# A nanobody against a helical patch of a phage-related protein

An exposed leucine sat in the middle of the site, on a helical face of the target, a phage-related protein. Acidic side chains lay to one side of it, an arginine and a lysine flanked it, and a valine and a threonine lay beyond. All structures and outcomes here were computational predictions, not measurements.

Target sequence: MYTVEFYETSAGESDVWDFLEELRLKSVTNKDARIQYNQMVFYIDLLSKNGTRMPDKITKNINEDIWELRPGNNRVFYFYYRDNTFVLLHHFRKKSMKTPSQEIERAKRERDDYKKRKDADKK

Starting nanobody (VHH): QLQLVESGGGLVQAGGSLRLSCTASGSTESMGWFRQGPGKEREFVAYIRLVRGKTYYADSVKGRFTISRDNAKNTLYLQMNSLKSEDTAVYYCAAELTETGSEGFVWGKGTRVTVSS

Modelled complex:
């Protein structure tokens, strides 16, 4: 079993957490939002149970230590941090077969920010 | 049992403003607004969580609607500006109870908003 954390900026903002909450609220009365929400939660649960050893349709290494979770047409970048912890960085909607370089660069900045702040806490 | 009572609905011209109110009979951890337009399914509009005051908005209302709460009066507000005909709907107040989790919502009876051209 792995722990799954949500990346927060220094201001306490979490893209993935807010997206999940928006989907949850919409899903109360919207069937499409419910399907997306259930897919997101299910794939996050799969990540917590299996780690990265899953088919490419579920998760794939994209660049360096950045991985992509693939719930439906949503994408969630994440990376492995120590102590059996995965950190979800941000989400985007798939618009093409190719992952945009802008999203990869953002994920790298988020990873680096997370590591910098968490390493400082552990000293 | 938690009761939610909406007020403030009415007829307003396009481009106008209206403020909805919802008074809760007891403690809530989060509250929000949903709406159902003619011939449409009920849809999410805005939501606020009390702990940090974090707000969430449907894309269709971002920048035009503002959700807020008066803790002293146990009252939720929805300030609706720059109203459009597609905002015509019955607006429902909704709340979640912390101890029961996020699986159920308590609903008000709704208040009708009609936006005329």
């Amino acid at each position: 079993m792995y722990t799954v954390e949500f990346y927060e900026t220094s201001a306490g903002e979490s893209d993935v957490w807010d997206f999940l909450e928006e989907l949850r609220l919409k899903s109360v009365t919207n069937k499409d939002a419910r399907i997306q929400y259930n897919q997101m939660v299910f794939y996050i649960d799969l990540l917590s149970k299996n780690g990265t050893r899953m088919p490419d349709k579920i998760t794939k290494n994209i660049n360096e230590d950045i991985w992509e979770l693939r719930p439906g047409n949503n994408r969630v970048f994440y990376f492995y941090y120590r102590d059996n912890t995965f950190v979800l960085l941000h989400h985007f909607r798939k618009k093409s077969m190719k992952t945009p370089s802008q999203e990869i660069e953002r994920a790298k900045r988020e990873r680096d920010d997370y590591k910098k702040r968490k390493d400082a806490d552990k000293k | 049992q938690l009761q939610l009572v909406e007020s403030g609905g009415g007829l307003v011209q396009a481009g106008g403003s209206l403020r909805l109110s919802c008074t809760a009979s007891g403690s809530t951890e989060s509250m929000g607004w949903f709406r159902q337009g003619p011939g449409k399914e009920r849809e999410f509009v805005a939501y606020i969580r009390l702990v940090r005051g974090k707000t969430y908005y449907a894309d269709s209302v971002k920048g035009r609607f503002t959700i807020s709460r008066d803790n002293a009066k146990n009252t939720l507000y929805l300030q609706m500006n720059s109203l459009k005909s597609e905002d015509t709907a019955v607006y429902y107040c909704a709340a979640e109870l912390t101890e029961t989790g996020s699986e159920g919502f308590v609903w008000g009876k709704g208040t009708r908003v009609t936006v005329s051209s």

Numbering is sequential along each chain, not by an antibody scheme. In the starting model, binder Phe44, Tyr47 and Tyr56 surrounded target Leu25, while binder Phe34, Phe105 and Trp107 covered target Val28. Each mutant was built on and compared with the baseline, the best design up to that point.

## 1. K54R+S102E

Binder Lys54, in CDR2, formed salt bridges with target Glu13 and Asp18; binder Ser102, in CDR3, had no lasting contact. The mutant scored below the baseline and was dropped. It had no reliable pose, so I could only infer that arginine's broader head might suit those acids less well.

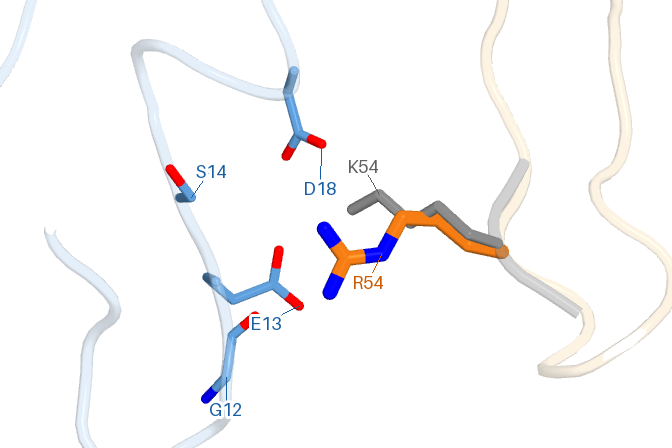
K54R overlaid on the baseline pose, with the old side chain gray, the new one orange, and target residues including Glu13 and Asp18 blue. Each close-up shows one of several predicted models, with close polar atoms joined by dashes; the text follows the consensus of the predictions, so the two can differ.

## 2. Y56H+E96L

Binder Tyr56 hydrogen-bonded to target Asp18 and lay against Asp18, Glu21 and Leu25, while binder Glu96 paired with target Arg24. The calculation strongly disfavored the mutant and left its placement uncertain. Leucine cannot form a salt bridge and histidine covers less surface, so either could have been responsible.

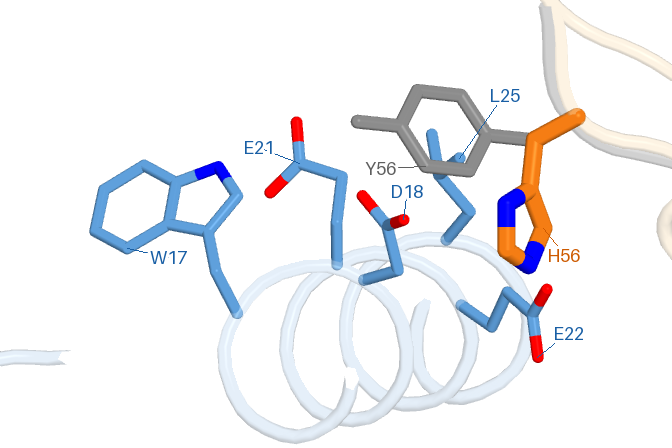
Y56H overlaid on the baseline pose, near target Asp18, Glu21 and Leu25.

## 3. R49K+Y56F

Binder Arg49 bridged to target Glu21, close to the like charge of target Arg24, and binder Tyr56 supplied the hydrogen bond to target Asp18. This pair scored far below the baseline, without a dependable pose. Charge and ring were both retained, suggesting that the guanidinium, the hydroxyl or both mattered.

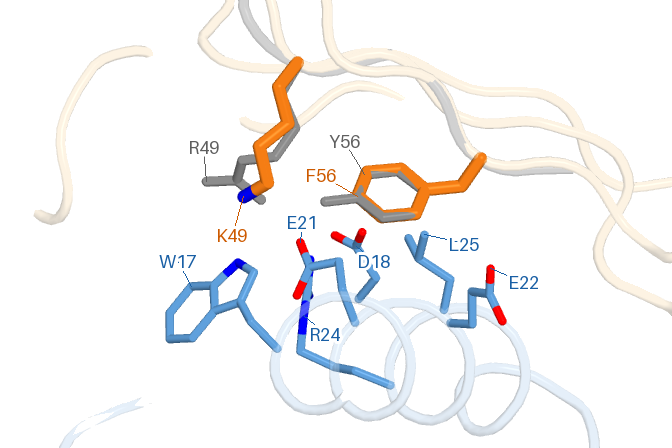
R49K+Y56F overlaid on the baseline pose, with target Asp18, Glu21, Arg24 and Leu25.

## 4. Y47R+S102Q

Binder Tyr47 rested on target Leu25, whereas binder Ser102 had no regular partner. The mutant fell far below the baseline. Its contacts were unresolved, but arginine would plausibly cover the leucine poorly and bring positive charge toward target Arg24.

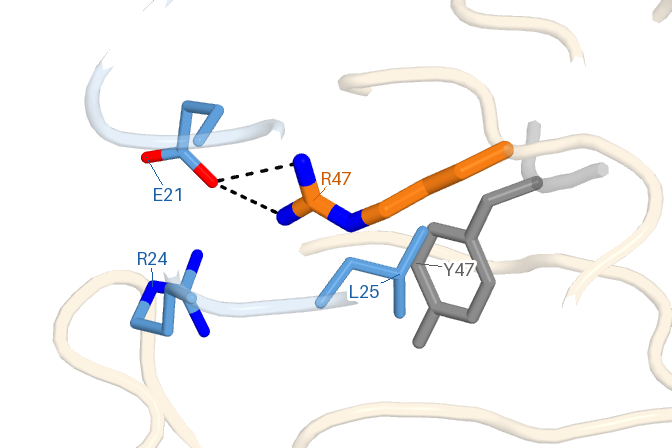
Y47R beside target Glu21, Arg24 and Leu25.

## 5. Y47R+S102T

Arginine again replaced the binder's Tyr47 ring on target Leu25, now with threonine at the unengaged binder position 102. This too was heavily disfavored, and no convincing pose emerged. The shared Y47R was the natural suspect, although it was never tested alone.

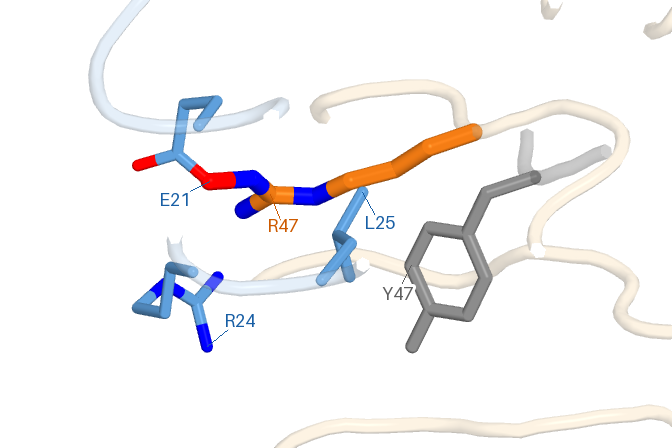
Y47R with target Glu21, Arg24 and Leu25 around it.

## 6. S102E+F105I

Binder Phe105, at the end of CDR3, leaned on target Val28; binder Ser102 made no sustained contact. The mutant scored about level with the baseline, which was retained. Ile105 still touched Val28 and Glu102 found no partner, so an aliphatic side chain apparently sufficed against the valine.

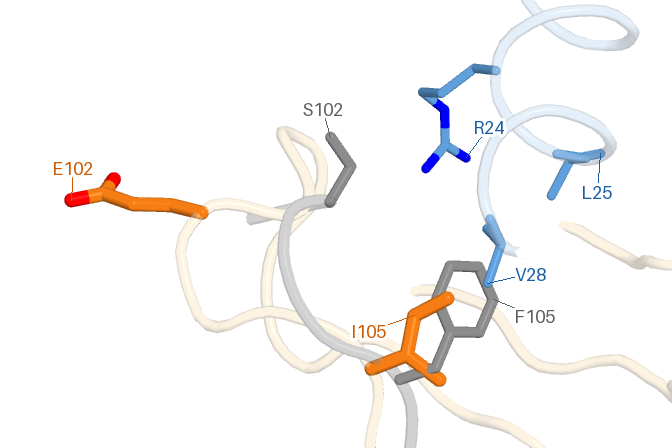
S102E+F105I with target Arg24, Leu25 and Val28.

## 7. K54Y+S102E

Tyrosine replaced the binder lysine that bridged target Glu13 and Asp18, and glutamate replaced the unpaired Ser102. The result lay far below the baseline, with no trustworthy pose. Only position 54 distinguished it from mutant 1, so the steeper drop probably reflected losing the positive charge beside those acids.

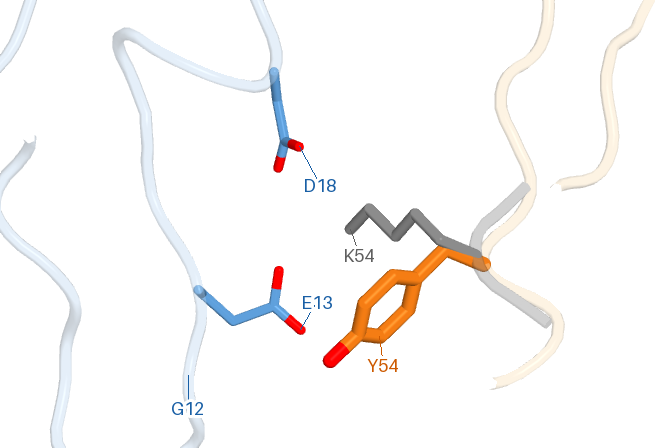
K54Y overlaid on the baseline pose, near target Glu13 and Asp18.

## 8. Y47V+Y56N

Both binder tyrosines touched target Leu25, and Tyr56 also reached target Asp18 and Glu21. The calculation disfavored the pair. The binder could not be placed with confidence, but shorter side chains would presumably leave the leucine more exposed.

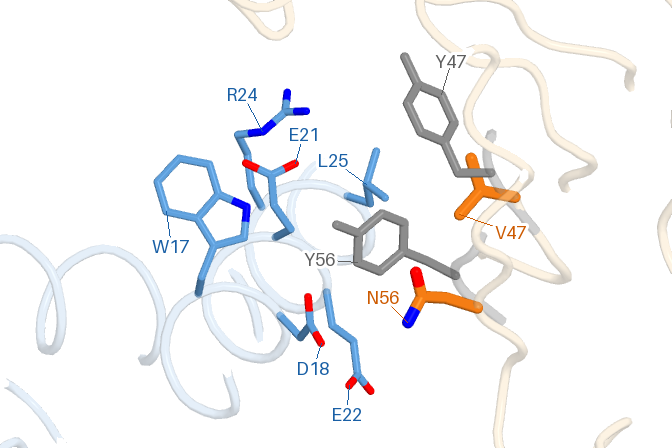
Y47V+Y56N facing target Asp18, Glu21 and Leu25.

## 9. K54N+Y56R

Binder Lys54 and Tyr56 converged on target Asp18, through a salt bridge and a hydrogen bond respectively. Replacing both put the mutant far below the baseline. Its geometry was uncertain; arginine at 56 apparently could not stand in for both the lysine's charge and the tyrosine's ring.

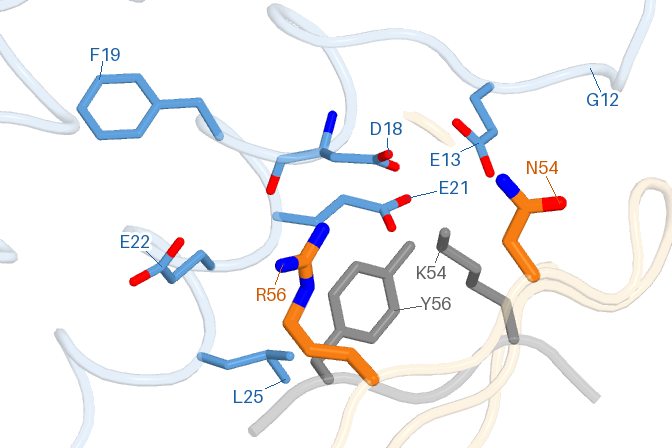
K54N+Y56R with target Glu13, Asp18, Glu21 and Leu25.

## 10. R49E+Y56Q

Binder Arg49 paired with target Glu21, and binder Tyr56 stretched from target Asp18 to Leu25. The mutant was strongly disfavored and had no well-defined pose. Repulsion between the new glutamate and Glu21 was one likely cost, and the missing ring another.

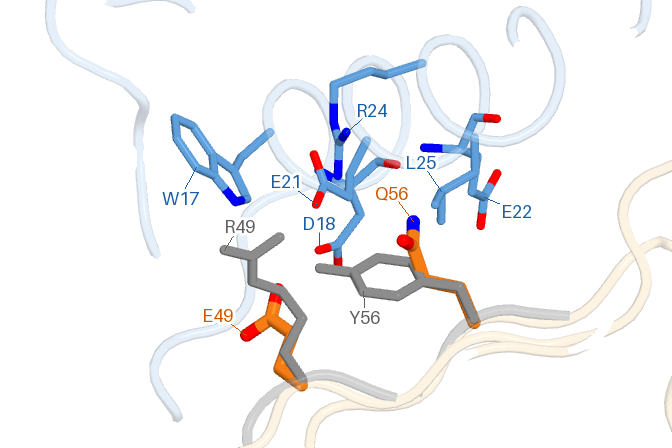
R49E+Y56Q overlaid on the baseline pose, with target Asp18, Glu21, Arg24 and Leu25.

## 11. S30G+V51E

Neither binder Ser30, in CDR1, nor Val51, in CDR2, touched the target consistently. The mutant scored far below the baseline and lacked a reliable pose. The contacts did not explain this; altered loop shape or added negative charge were possibilities.

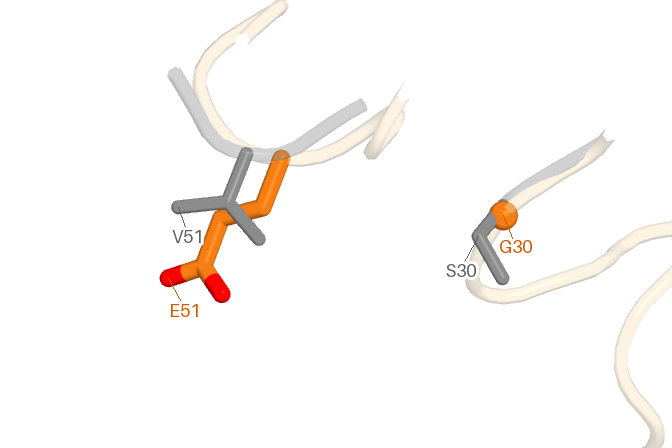
S30G+V51E overlaid on the baseline pose, with no target residue near enough to draw.

## 12. S102E+F105T

Threonine replaced the binder phenylalanine on target Val28, alongside glutamate at the unengaged position 102. This came out below the baseline, with its placement unresolved. It differed from mutant 6 only in having threonine for isoleucine, suggesting that Val28 preferred a larger, more hydrophobic neighbor.

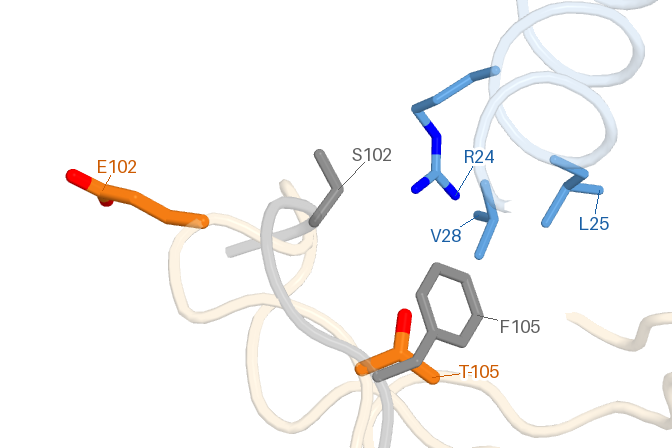
S102E+F105T with target Arg24, Leu25 and Val28.

## 13. Y47T+S102G

Binder Tyr47 covered part of target Leu25, while binder Ser102 had no persistent contact. The calculation disfavored this pair and gave no firm pose. Threonine may have been too short to reach the leucine, though glycine could also have loosened CDR3.

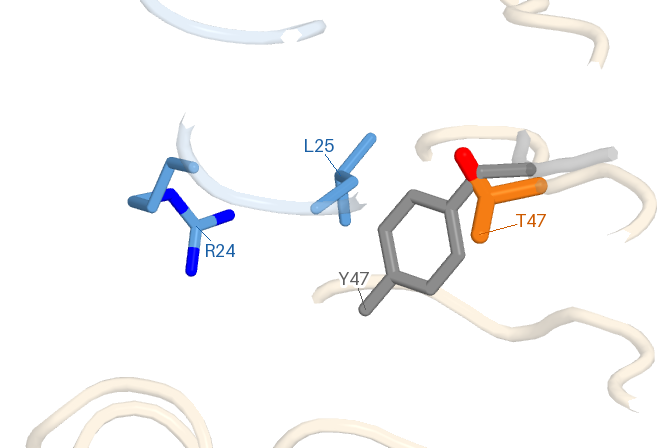
Y47T near target Arg24 and Leu25.

## 14. R52K+S102T

Binder Arg52 and Ser102 both lacked stable target contacts, and each was exchanged for a close chemical relative. The mutant landed far below the baseline. It could not be positioned reliably, and the original contacts offered no explanation.

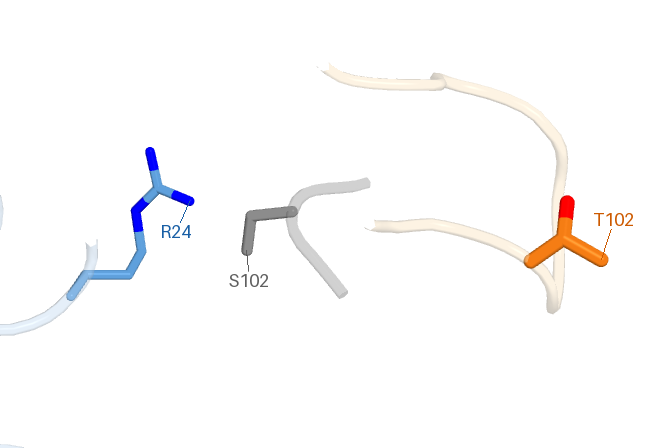
S102T overlaid on the baseline pose, near target Arg24.

## 15. S30G+K54R

Binder Ser30 had no regular partner, while Lys54 engaged target Glu13 and Asp18. The pair scored below the baseline, still the starting nanobody, and its pose was doubtful. The resemblance to mutant 1 was consistent with a preference for lysine, though S30G might have contributed.

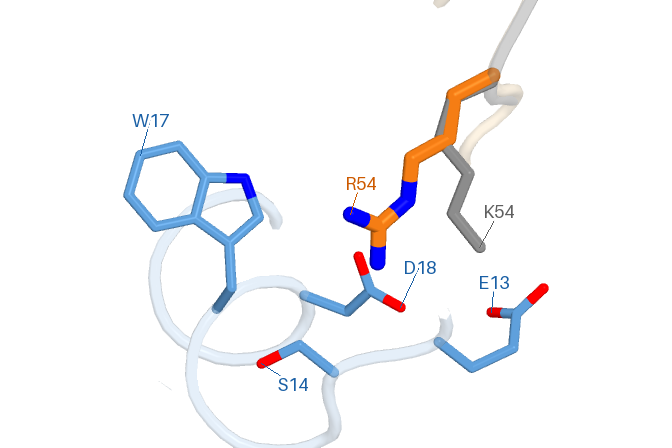
K54R overlaid on the baseline pose, with target Glu13, Trp17 and Asp18.

## 16. E29R+F105W

Binder Glu29, in CDR1, made no lasting contact, and Phe105 touched only target Val28. The mutant scored above the baseline and replaced it. Trp105 reached target Leu25 as well as Val28, while binder Arg29 remained unpaired. The larger ring plausibly covered more hydrophobic surface, but the charge reversal might also have helped near an acidic site.

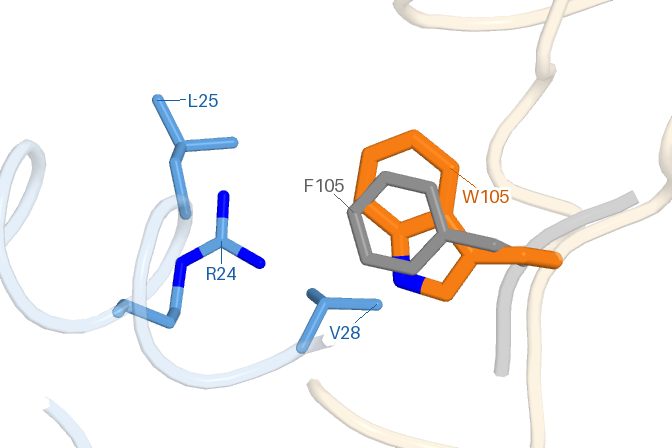
F105W with target Arg24, Leu25 and Val28.

## 17. R52S+L97I

Neither binder Arg52, in CDR2, nor Leu97, in CDR3, held a steady contact with the target. The calculation favored the mutant, which became the baseline and carried E29R+F105W forward. Ser52 and Ile97 were equally unengaged, leaving the gain unexplained by their contacts; an effect on loop conformation was conceivable.

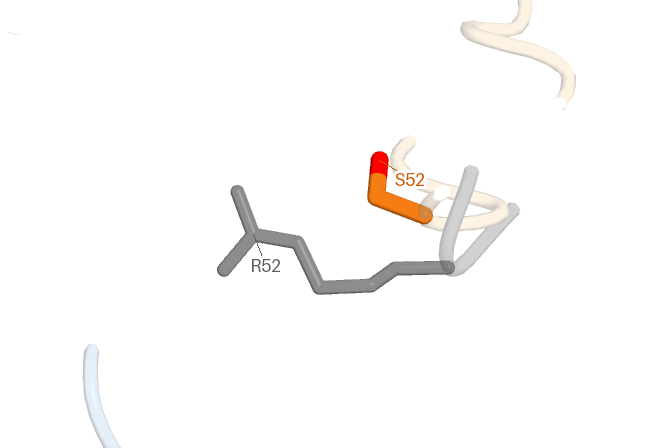
R52S, with no target residue near enough to draw.

## 18. K54R+S102E

In this baseline, binder Lys54 bridged only to target Asp18, and binder Ser102 still had no partner. The mutant scored below the baseline and was not kept. Arg54 preserved the salt bridge and Glu102 gained no contact, so the cause was not evident, although every mutant containing K54R had been disfavored.

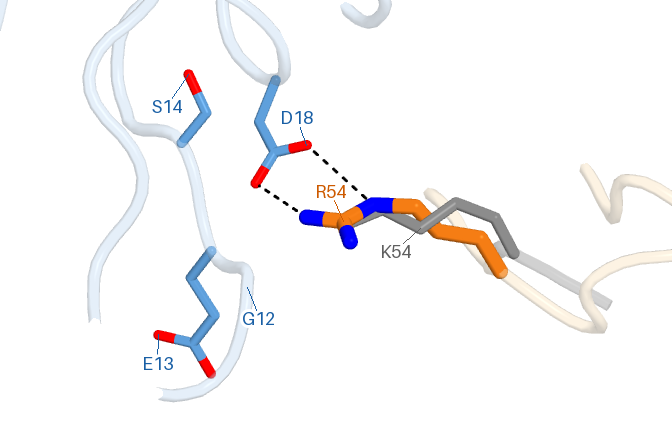
K54R with target Glu13, Ser14 and Asp18.

## The best design and what the target wanted

The best design was mutant 17, carrying E29R+R52S+L97I+F105W. It scored far above the start, with a moderately confident predicted interface.

Final sequence: QLQLVESGGGLVQAGGSLRLSCTASGSTRSMGWFRQGPGKEREFVAYIRLVSGKTYYADSVKGRFTISRDNAKNTLYLQMNSLKSEDTAVYYCAAEITETGSEGWVWGKGTRVTVSS

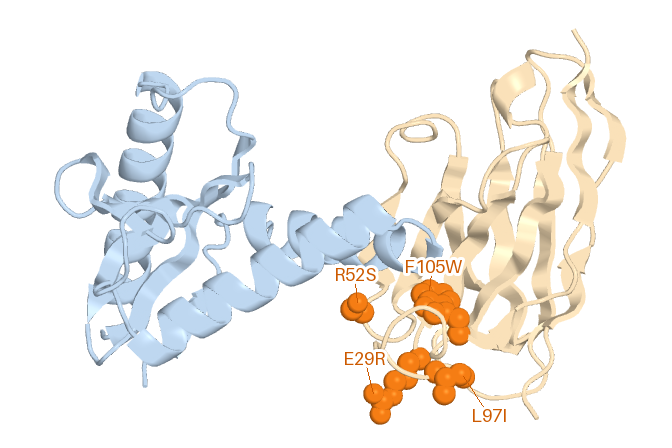
The whole final complex, target pale blue and binder pale orange, with the side chains of E29R+R52S+L97I+F105W as orange spheres.

The predictions favored aromatic cover over the target's hydrophobic pair: binder Phe44, Tyr47 and Tyr56 on Leu25, Phe34 and Trp107 on Val28, and Trp105 spanning both. At binder position 105, isoleucine was tolerated and threonine fared worse. Binder Phe34 and Arg42 also met target Thr29, the latter through a backbone hydrogen bond, though positions 34, 42, 44 and 107 were never varied.

Around that core, the favored model matched the target's charges. Binder Lys54 paired with target Asp18, Arg49 with target Glu21, Lys62 with target Glu22, and Glu96 with target Arg24. Binder Tyr56 and Tyr47 added hydrogen bonds to target Asp18 and Arg24, respectively.

Because mutations came in pairs, most individual preferences remained inferences. With that caution, the predictions favored keeping tyrosine at binder positions 47 and 56, arginine at 49, lysine at 54 and glutamate at 96, with a large hydrophobic side chain at 105. They argued against shrinking or charging the rings around target Leu25, removing charges opposite the target's acids, and treating lysine and arginine as interchangeable.